User: What surface does this nanobody cover on its target, GrlR, a negative regulator of type III secretion from Hyphomicrobiales?

Target: MKNGLYTIHIEMLDGVSGRNGGVMVLHEGTIRGGDNYFYYVGSYSFADGKWKGELINNEHTPSGGQRPLFGGREVGIGFSGTYDDDGAEVLATALAGKRSIRFRAVLKKLVES

Starting binder: EVQLVESGGGLVQPGGSLRLSCAASRFTISEFALYWVRQAPGKGLEWVSEIMALTNYIKYPDSVKGRFTISRDNAKNTLYLQMNSLRPEDTAVYYCAAFNYFGDGDFGEPKEYRGQGTLVTVSS

Predicted complex (target, then binder):
């Protein structure tokens, strides 16, 4: 898995939230990223074209009239998937209190670092 | 086969404390998100705490925050819930659960495992 800046494009599997996109930096097992309303802090590991990790998704800007993607507050997210030289795909689960929210995401590498 | 077994429930007076244990067998708890839920008589399940696998991020609902503490002991493969300042409304069957949100190493379906519960009664 290459260190770098990636776009992330999220599609909610439960149909509750709209589409979300953002950026994240992957660097030596750490995740840092964000979008208009949320930031992500986490960690990952990888081997043999497969990767997994966890991140915490937290609000930095009130989402204003939109339903928050994961309940509008700090949310833990676990994920696993595949990667190649150009990007990655994941299936992820957000732990949102009484329910889990599943979503799919695609990462595309913009800048290798 | 994977098993979770709760213990430590019982009868306690208001203001008292109990420590629940959840022993896991045939899986390693360090690879799972772990949580406690409870079900009061005639009510639905209520989430009362969770702890993530890798980051050890912990979350509580307001109803128990400051009174309940979730922890895990990976060496004993056991999850704990320390319950302090207990109130009559905490009376419920308490279940521990483990959730593999990484799947089975691929895009496989996430799986949840839940124990059979331990009864906590808070009454004078």
């Amino acid at each position: 898995m290459k260190n770098g800046l990636y776009t992330i494009h999220i599609e909610m599997l439960d149909g509750v939230s709209g589409r979300n996109g953002g950026v994240m930096v992957l660097h030596e097992g750490t995740i840092r990223g964000g979008d208009n309303y949320f930031y992500y802090v986490g960690s990952y590991s990888f081997a043999d074209g497969k990767w997994k990790g966890e991140l915490i998704n937290n609000e930095h800007t009130p989402s204003g009239g939109q339903r928050p993607l994961f309940g509008g507050r700090e949310v833990g997210i676990g994920f696993s998937g595949t990667y190649d030289d150009d990007g990655a795909e994941v299936l992820a689960t957000a732990l949102a209190g009484k329910r889990s929210i599943r979503f799919r995401a695609v990462l595309k590498k913009l800048v290798e670092s | 086969e994977v098993q979770l077994v709760e213990s430590g429930g019982g009868l306690v007076q208001p203001g008292g404390s109990l420590r629940l244990s959840c022993a896991a067998s045939r899986f390693t708890i360090s690879e799972f998100a772990l949580y406690w839920v409870r079900q009061a008589p005639g009510k639905g399940l209520e989430w009362v705490s969770e702890i993530m696998a890798l980051t050890n991020y912990i979350k509580y609902p307001d109803s128990v925050k400051g009174r309940f503490t979730i922890s895990r002991d990976n060496a004993k493969n056991t999850l704990y819930l320390q319950m302090n300042s207990l109130r009559p409304e905490d009376t419920a069957v308490y279940y521990c659960a483990a959730f593999n949100y990484f799947g089975d190493g691929d895009f496989g379906e996430p799986k949840e495992y839940r124990g059979q519960g331990t009864l906590v009664t808070v009454s004078s």

Advisor: It covers a face of beta strands, including the target's Glu54, Ile56, Gly78 and Leu95, and neighboring loop residues such as Glu74. Numbering is sequential along each chain, with no antibody scheme. All structures and binding changes here are computed, not measured.

User: The binder's Thr55 hydrogen-bonds to target Glu54 through backbone and side chain, while Gly105 grazes target Lys50. How do histidine in place of Thr55 and tyrosine in place of Gly105 alter the interaction?

Advisor: The predicted interaction is diminished, and no reliable pose emerges. Losing threonine's hydroxyl or adding bulky rings could be responsible.

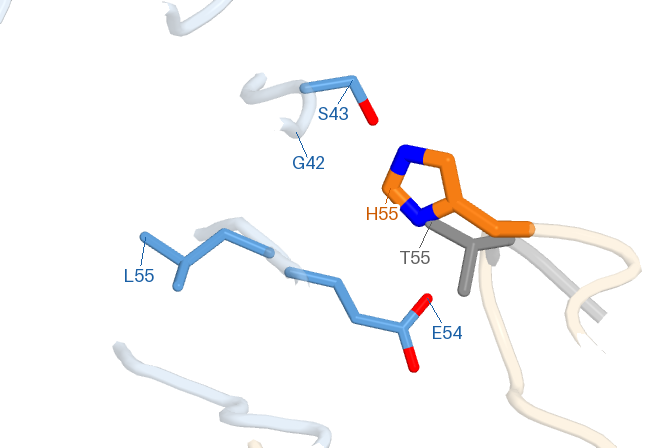
Histidine (orange) in place of Thr55 (gray), with target Ser43, Glu54 and Leu55 (blue). Each close-up shows one of several predicted models, with close polar atoms joined by dashes; the text counts only contacts that most of the models share.

User: Ala53's backbone hydrogen-bonds to target Glu54, and Lys59 to the target's Glu74 backbone. True or false: histidine in place of Ala53 with arginine in place of Lys59 changes binding very little.

Advisor: False; predicted binding deteriorates. The mutant cannot be placed confidently, so crowding by histidine is only a guess.

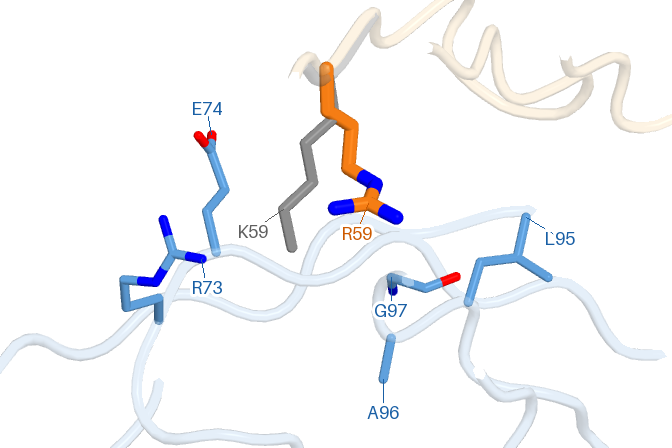
Arginine in place of Lys59, overlaid on the earlier pose near target Arg73 and Glu74.

User: Tyr57 touches target Ile56 and hydrogen-bonds to Glu74; Phe107 rests against target Val90 and Leu91, among others. With histidine in place of each, do we lose affinity?

Advisor: Yes, predicted affinity falls. The pose is uncertain, but smaller, polar rings may cover these hydrophobic residues less well.

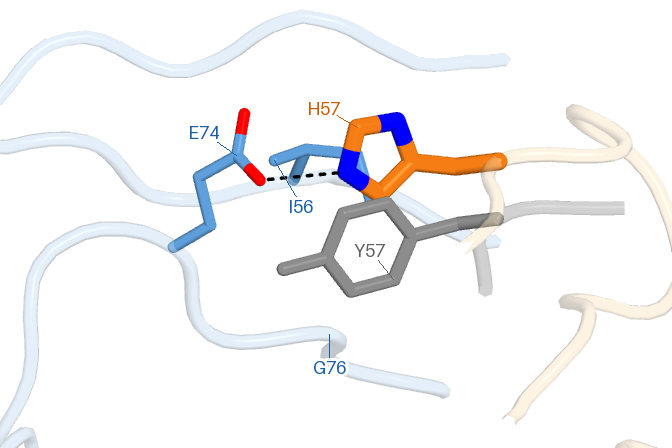
Histidine in place of Tyr57, near target Ile56 and Glu74.

User: Lys59 bonds to the target's Glu74 backbone; Tyr101 hydrogen-bonds to target Glu54 and touches Gly78, Thr93 and Leu95. Could isoleucine in place of Lys59 and lysine in place of Tyr101 boost binding?

Advisor: Yes, a boost is predicted, making this the best design so far. Ile59 meets target Ile56, Glu74 and Val75. Lys101 lies along target Gly78, Thr93 and Leu95, hydrogen-bonding to the Gly76 and Thr93 backbones. Both hydrophobic packing and a positive charge near target Glu54 may help, though their shares cannot be separated.

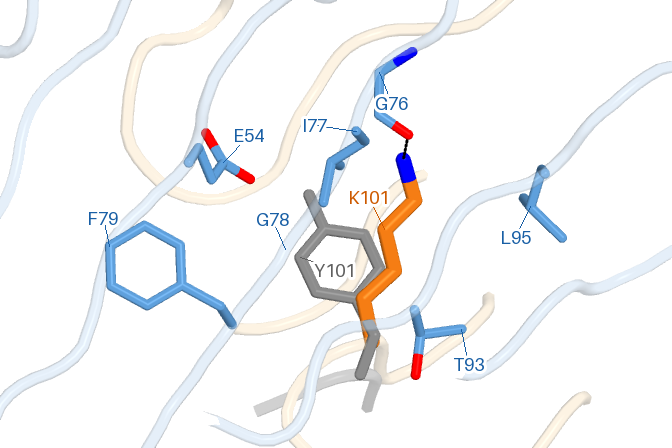
Lysine in place of Tyr101, near target Glu54, Gly76 and Thr93.

User: In that design, Phe102 covers target Glu54, Gly78 and Phe79, and Asp106 brushes target Lys50. What do histidine in place of Phe102 and glutamine in place of Asp106 do?

Advisor: They weaken the modelled interaction. His102 keeps a backbone bond to target Ser80 and adds a bond to Gly53, but packs only against Gly78; Gln106 makes little contact. The new bond may not repay the lost packing.

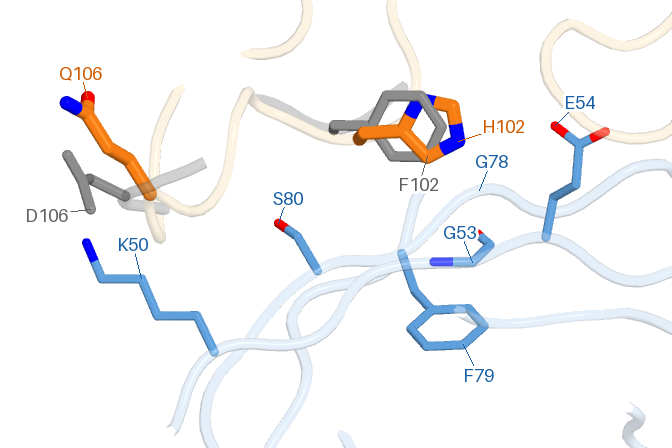
Histidine in place of Phe102 and glutamine in place of Asp106, near target Lys50, Gly78 and Ser80.

User: Ile59 touches target Ile56, Glu74 and Val75, and Lys101 bonds to target Gly76 and Thr93. Is it true that lysine in place of Ile59 with methionine in place of Lys101 changes little?

Advisor: No, predicted binding deteriorates sharply, with no dependable pose. Methionine lacks the amino group that bonds to target Gly76, and restoring Lys59 probably sacrifices packing.

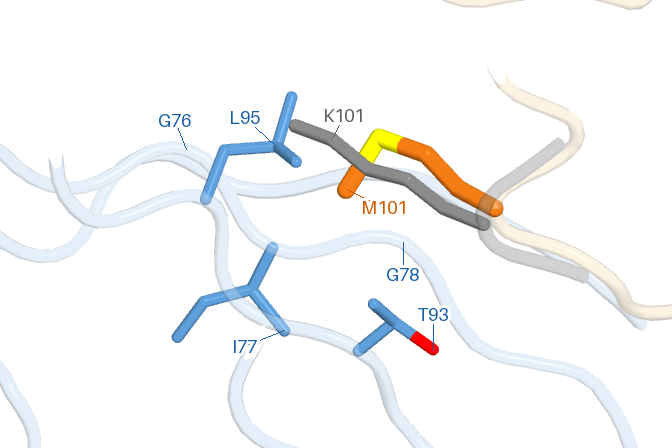
Methionine in place of Lys101, near target Gly76, Thr93 and Leu95.

User: Met52 touches target Glu54, Ile56 and Gly76; Leu54 lies along target Lys52, Gly53 and Glu54. Does aspartate in place of Met52 with arginine in place of Leu54 cost affinity?

Advisor: Yes, computed affinity falls steeply, and the placement is unresolved. Repulsion is plausible, with aspartate near the target's Glu54 and arginine near its Lys52.

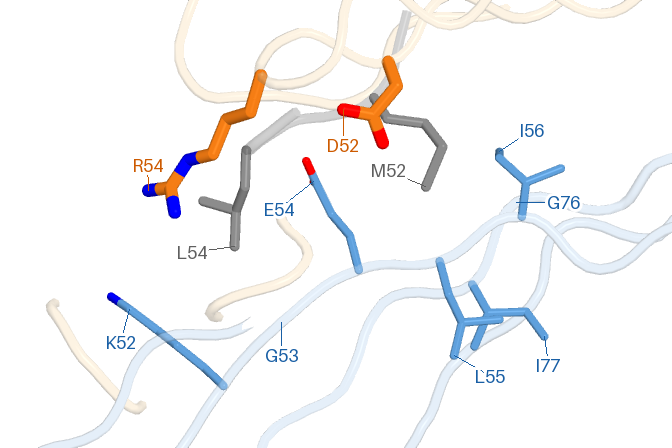
Aspartate in place of Met52 and arginine in place of Leu54, near target Lys52, Glu54 and Ile56.

User: Tyr57 contacts target Ile56 and Glu74, and Lys101 bonds to the target's backbone. Could histidine in place of Tyr57 and glutamate in place of Lys101 strengthen binding?

Advisor: No, they are expected to reduce it. His57 keeps both partners, but Glu101 loses the bonds to target Gly76 and Thr93 and sits near target Glu54, where like charges probably repel.

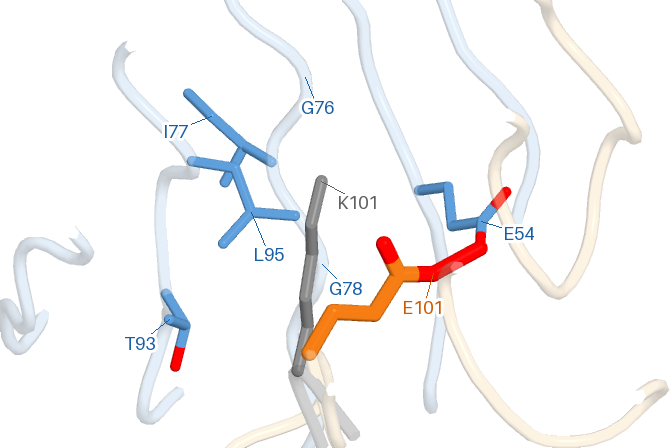
Glutamate in place of Lys101, near target Glu54, Gly76 and Gly78.

User: Tyr57 hydrogen-bonds to target Glu74, and Phe107 touches target Gly81, Val90 and Leu91. How do valine in place of Tyr57 and leucine in place of Phe107 affect the interaction?

Advisor: It is predicted to weaken. Val57 retains only target Ile56, and Leu107 only target Leu91, suggesting that these smaller side chains lack the rings' reach.

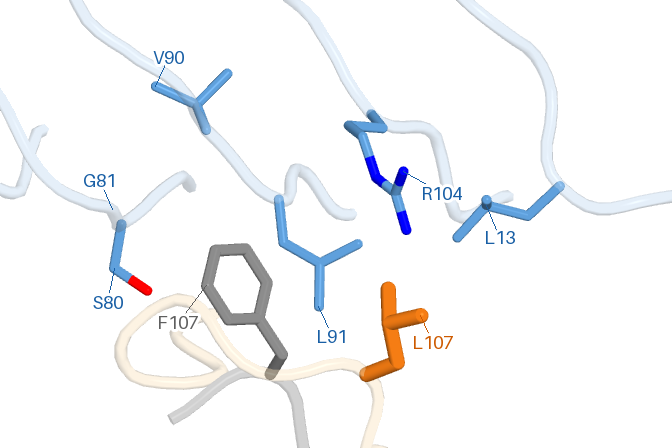
Leucine in place of Phe107, near target Gly81, Val90 and Leu91.

User: Glu31 forms a salt bridge with target Lys52, and Ala53's backbone bonds to target Glu54. True or false: arginine in place of Glu31 with serine in place of Ala53 hardly matters.

Advisor: False; modelled binding is far worse. Ser53 adds a hydrogen bond to target Glu54, but Arg31 finds no stable partner. Reversing the charge beside target Lys52 may outweigh the added bond.

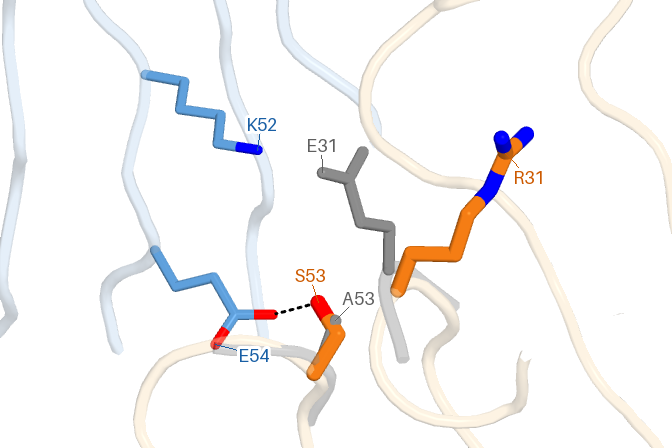
Serine in place of Ala53 and arginine in place of Glu31, near target Lys52 and Glu54.

User: Tyr57 bonds to target Glu74, and Phe102 covers target Glu54, Gly78 and Phe79. With methionine in place of Tyr57 and histidine in place of Phe102, do we lose affinity?

Advisor: Yes, predicted affinity drops. Met57 lies along target Glu54, Leu55 and Ile56 but loses Glu74. His102 adds hydrogen bonds to target Gly53, Glu54 and Phe79, yet stops packing against Phe79. Polar groups must shed water to form such bonds, which may cancel their benefit.

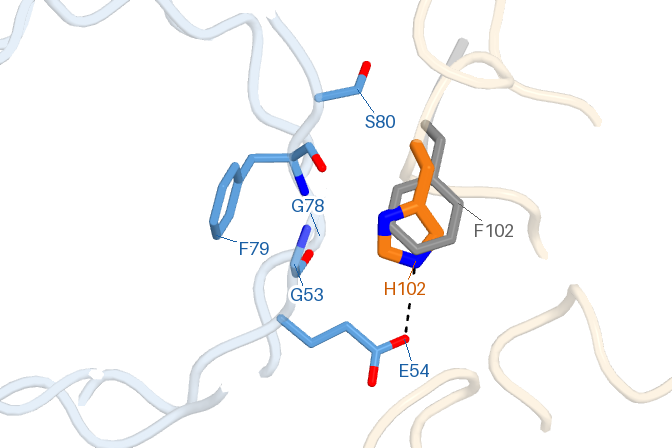
Histidine in place of Phe102, near target Gly53, Glu54 and Phe79.

User: The binder's Asn56 has no lasting contact, while Tyr57 meets target Ile56 and Glu74. Could aspartate in place of Asn56 and leucine in place of Tyr57 boost binding?

Advisor: No, weaker binding is predicted. Asp56 remains unengaged, and Leu57 touches only target Ile56. The missing bond to target Glu74 is a likely cost, as perhaps is another acid near the target's glutamates.

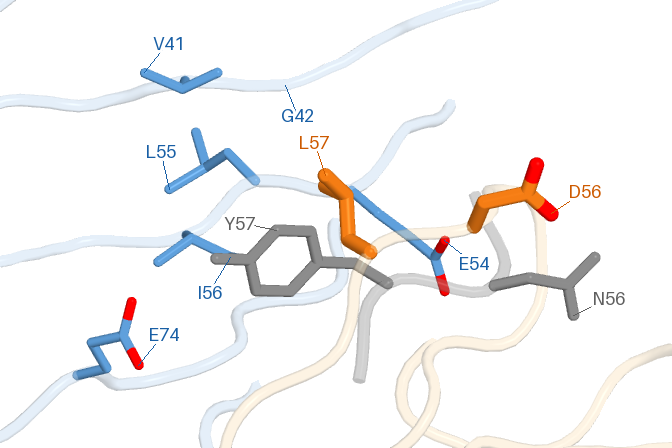
Leucine in place of Tyr57 and aspartate in place of Asn56, near target Glu54, Ile56 and Glu74.

User: Phe99 touches target Thr93, Leu95 and Ser100, while the binder's Asp104 has no stable partner. How do leucine in place of Phe99 and glutamate in place of Asp104 alter the interaction?

Advisor: The predicted interaction is greatly enhanced, and this becomes the best design so far. Leu99 touches only target Leu95, which the binder's Glu50 now also meets; Glu104 stays unengaged. Leucine may fit more comfortably, but the contacts do not explain so large a gain or reveal which substitution supplies it.

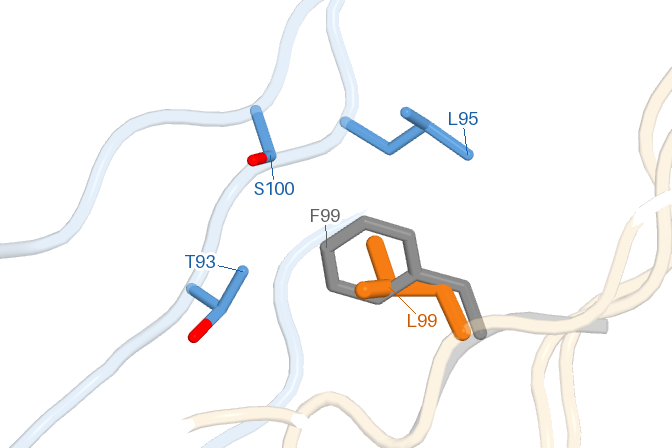
Leucine in place of Phe99, near target Thr93, Leu95 and Ser100.

User: Now Leu54 rests on target Gly53 and Glu54, and Leu99 on target Leu95. True or false: isoleucine in place of Leu54 with threonine in place of Leu99 changes little.

Advisor: False; computed binding deteriorates greatly. Ile54 keeps target Glu54 but loses Gly53, and Thr99 holds no steady contact. Side chains that branch close to the backbone may lack leucine's reach here.

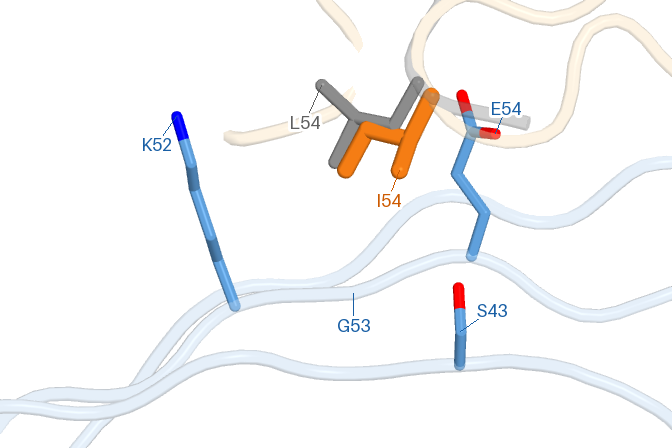
Isoleucine in place of Leu54, near target Gly53 and Glu54.

User: Glu50 touches target Leu95, and Lys101 bonds to target Gly76 and Thr93. Does phenylalanine in place of Glu50 with threonine in place of Lys101 cost affinity?

Advisor: Yes, a large loss is predicted, without a trustworthy pose. Threonine is probably too short to replace lysine's contacts, and phenylalanine may crowd target Leu95.

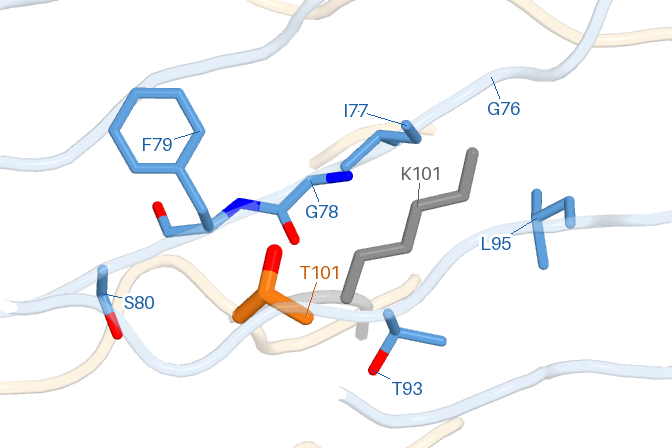
Threonine in place of Lys101, near target Gly76, Thr93 and Leu95.

User: Thr55 bonds to target Glu54, and Phe102 covers target Lys52, Glu54, Gly78 and Phe79. Could serine in place of Thr55 and glycine in place of Phe102 tighten binding?

Advisor: No, binding is expected to be much weaker, and the pose is unsettled. Serine retains a hydroxyl, so removing the entire ring seems the likelier cause.

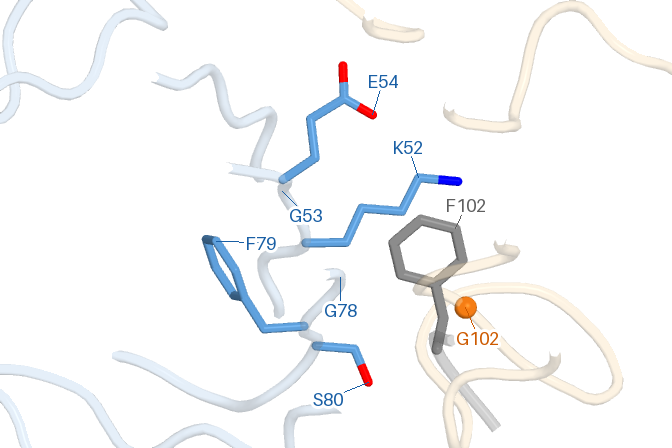
Glycine in place of Phe102, near target Lys52, Glu54, Gly78 and Phe79.

User: Lys101 spans target Gly76, Gly78, Thr93 and Leu95, while the binder's Phe107 now lacks steady contact. What do arginine in place of Lys101 and tyrosine in place of Phe107 do?

Advisor: They greatly diminish the modelled interaction. Tyr107 reaches target Leu91. Arg101 still bonds to target Gly76 but loses Leu95 and the backbone bond to Thr93, suggesting that positive charge alone is insufficient.

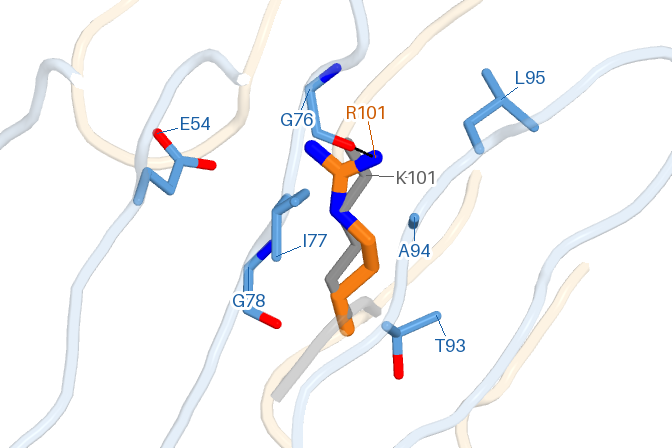
Arginine in place of Lys101, near target Gly76, Thr93 and Leu95.

User: Leu54 contacts target Gly53 and Glu54, and Leu99 contacts target Leu95. Is binding much the same with glutamine in place of Leu54 and valine in place of Leu99?

Advisor: No, predicted binding worsens. Gln54 loses target Gly53, and Val99 only skims target Thr93 and Ser100. The binder's Lys101 and Phe102 also shed contacts, so the change may unsettle their CDR3 loop.

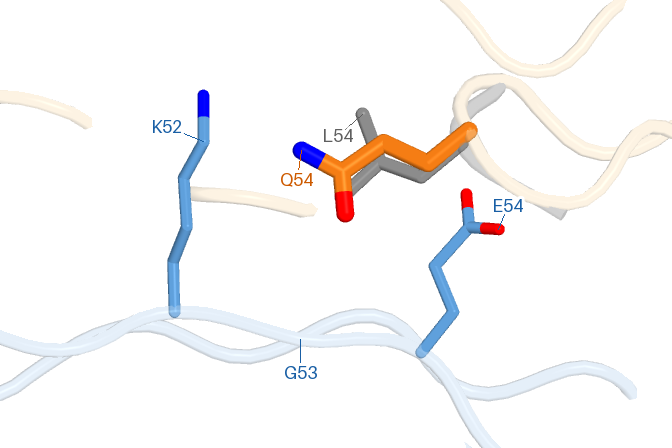
Glutamine in place of Leu54, near target Lys52, Gly53 and Glu54.

User: Tyr35 touches target Leu95, and Asp106 now forms a salt bridge with target Lys50. With serine in place of Tyr35 and glycine in place of Asp106, do we lose affinity?

Advisor: Yes, computed affinity falls. Ser35 scarcely reaches target Leu95, the binder's Lys101 loses it, and the salt bridge disappears. Both lost packing and lost charge pairing could contribute.

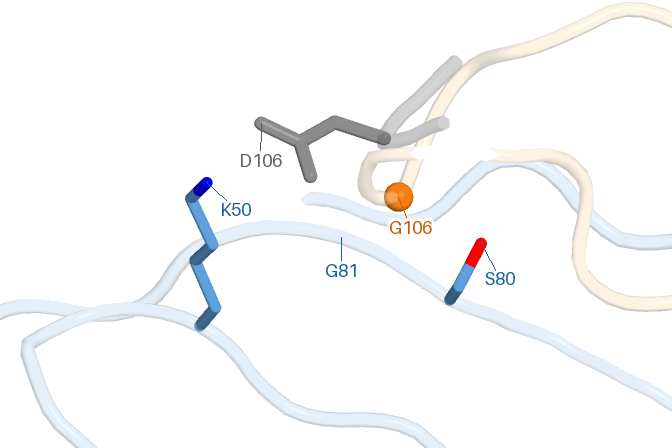
Glycine in place of Asp106, near target Lys50 and Ser80.

User: Which design is best overall?

Advisor: It carries isoleucine in place of Lys59, leucine in place of Phe99, lysine in place of Tyr101 and glutamate in place of Asp104. It is predicted to bind far better than the start, with a confidently modelled interface.

Final binder: EVQLVESGGGLVQPGGSLRLSCAASRFTISEFALYWVRQAPGKGLEWVSEIMALTNYIIYPDSVKGRFTISRDNAKNTLYLQMNSLRPEDTAVYYCAALNKFGEGDFGEPKEYRGQGTLVTVSS

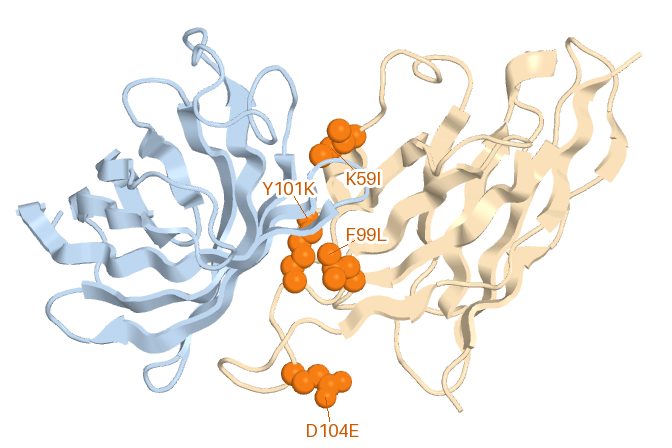
The final complex, with the target pale blue, the binder pale orange and the substituted side chains as orange spheres.

User: What does this target want from a binder?

Advisor: The predictions favor a CDR2 loop that surrounds target Glu54, with hydrogen bonds from Ala53, Leu54 and Thr55 and nonpolar packing from Met52 and Leu54. Alongside, Tyr57 offers a ring to target Ile56 and a hydrogen bond to target Glu74, with hydrophobic Ile59 nearby.

In CDR3, they favor Leu99 against target Leu95, a slender Lys101 reaching the target's Gly76 backbone, and aromatic Phe102 over target Gly78 and Phe79. The binder's Tyr35 helps cover target Leu95, while its Glu31 and Asp106 pair with target Lys52 and Lys50.

Because the substitutions come in pairs, individual preferences remain inferences. The predictions generally disfavor putting like charges together, trimming these side chains, and trading nonpolar packing for extra hydrogen bonds.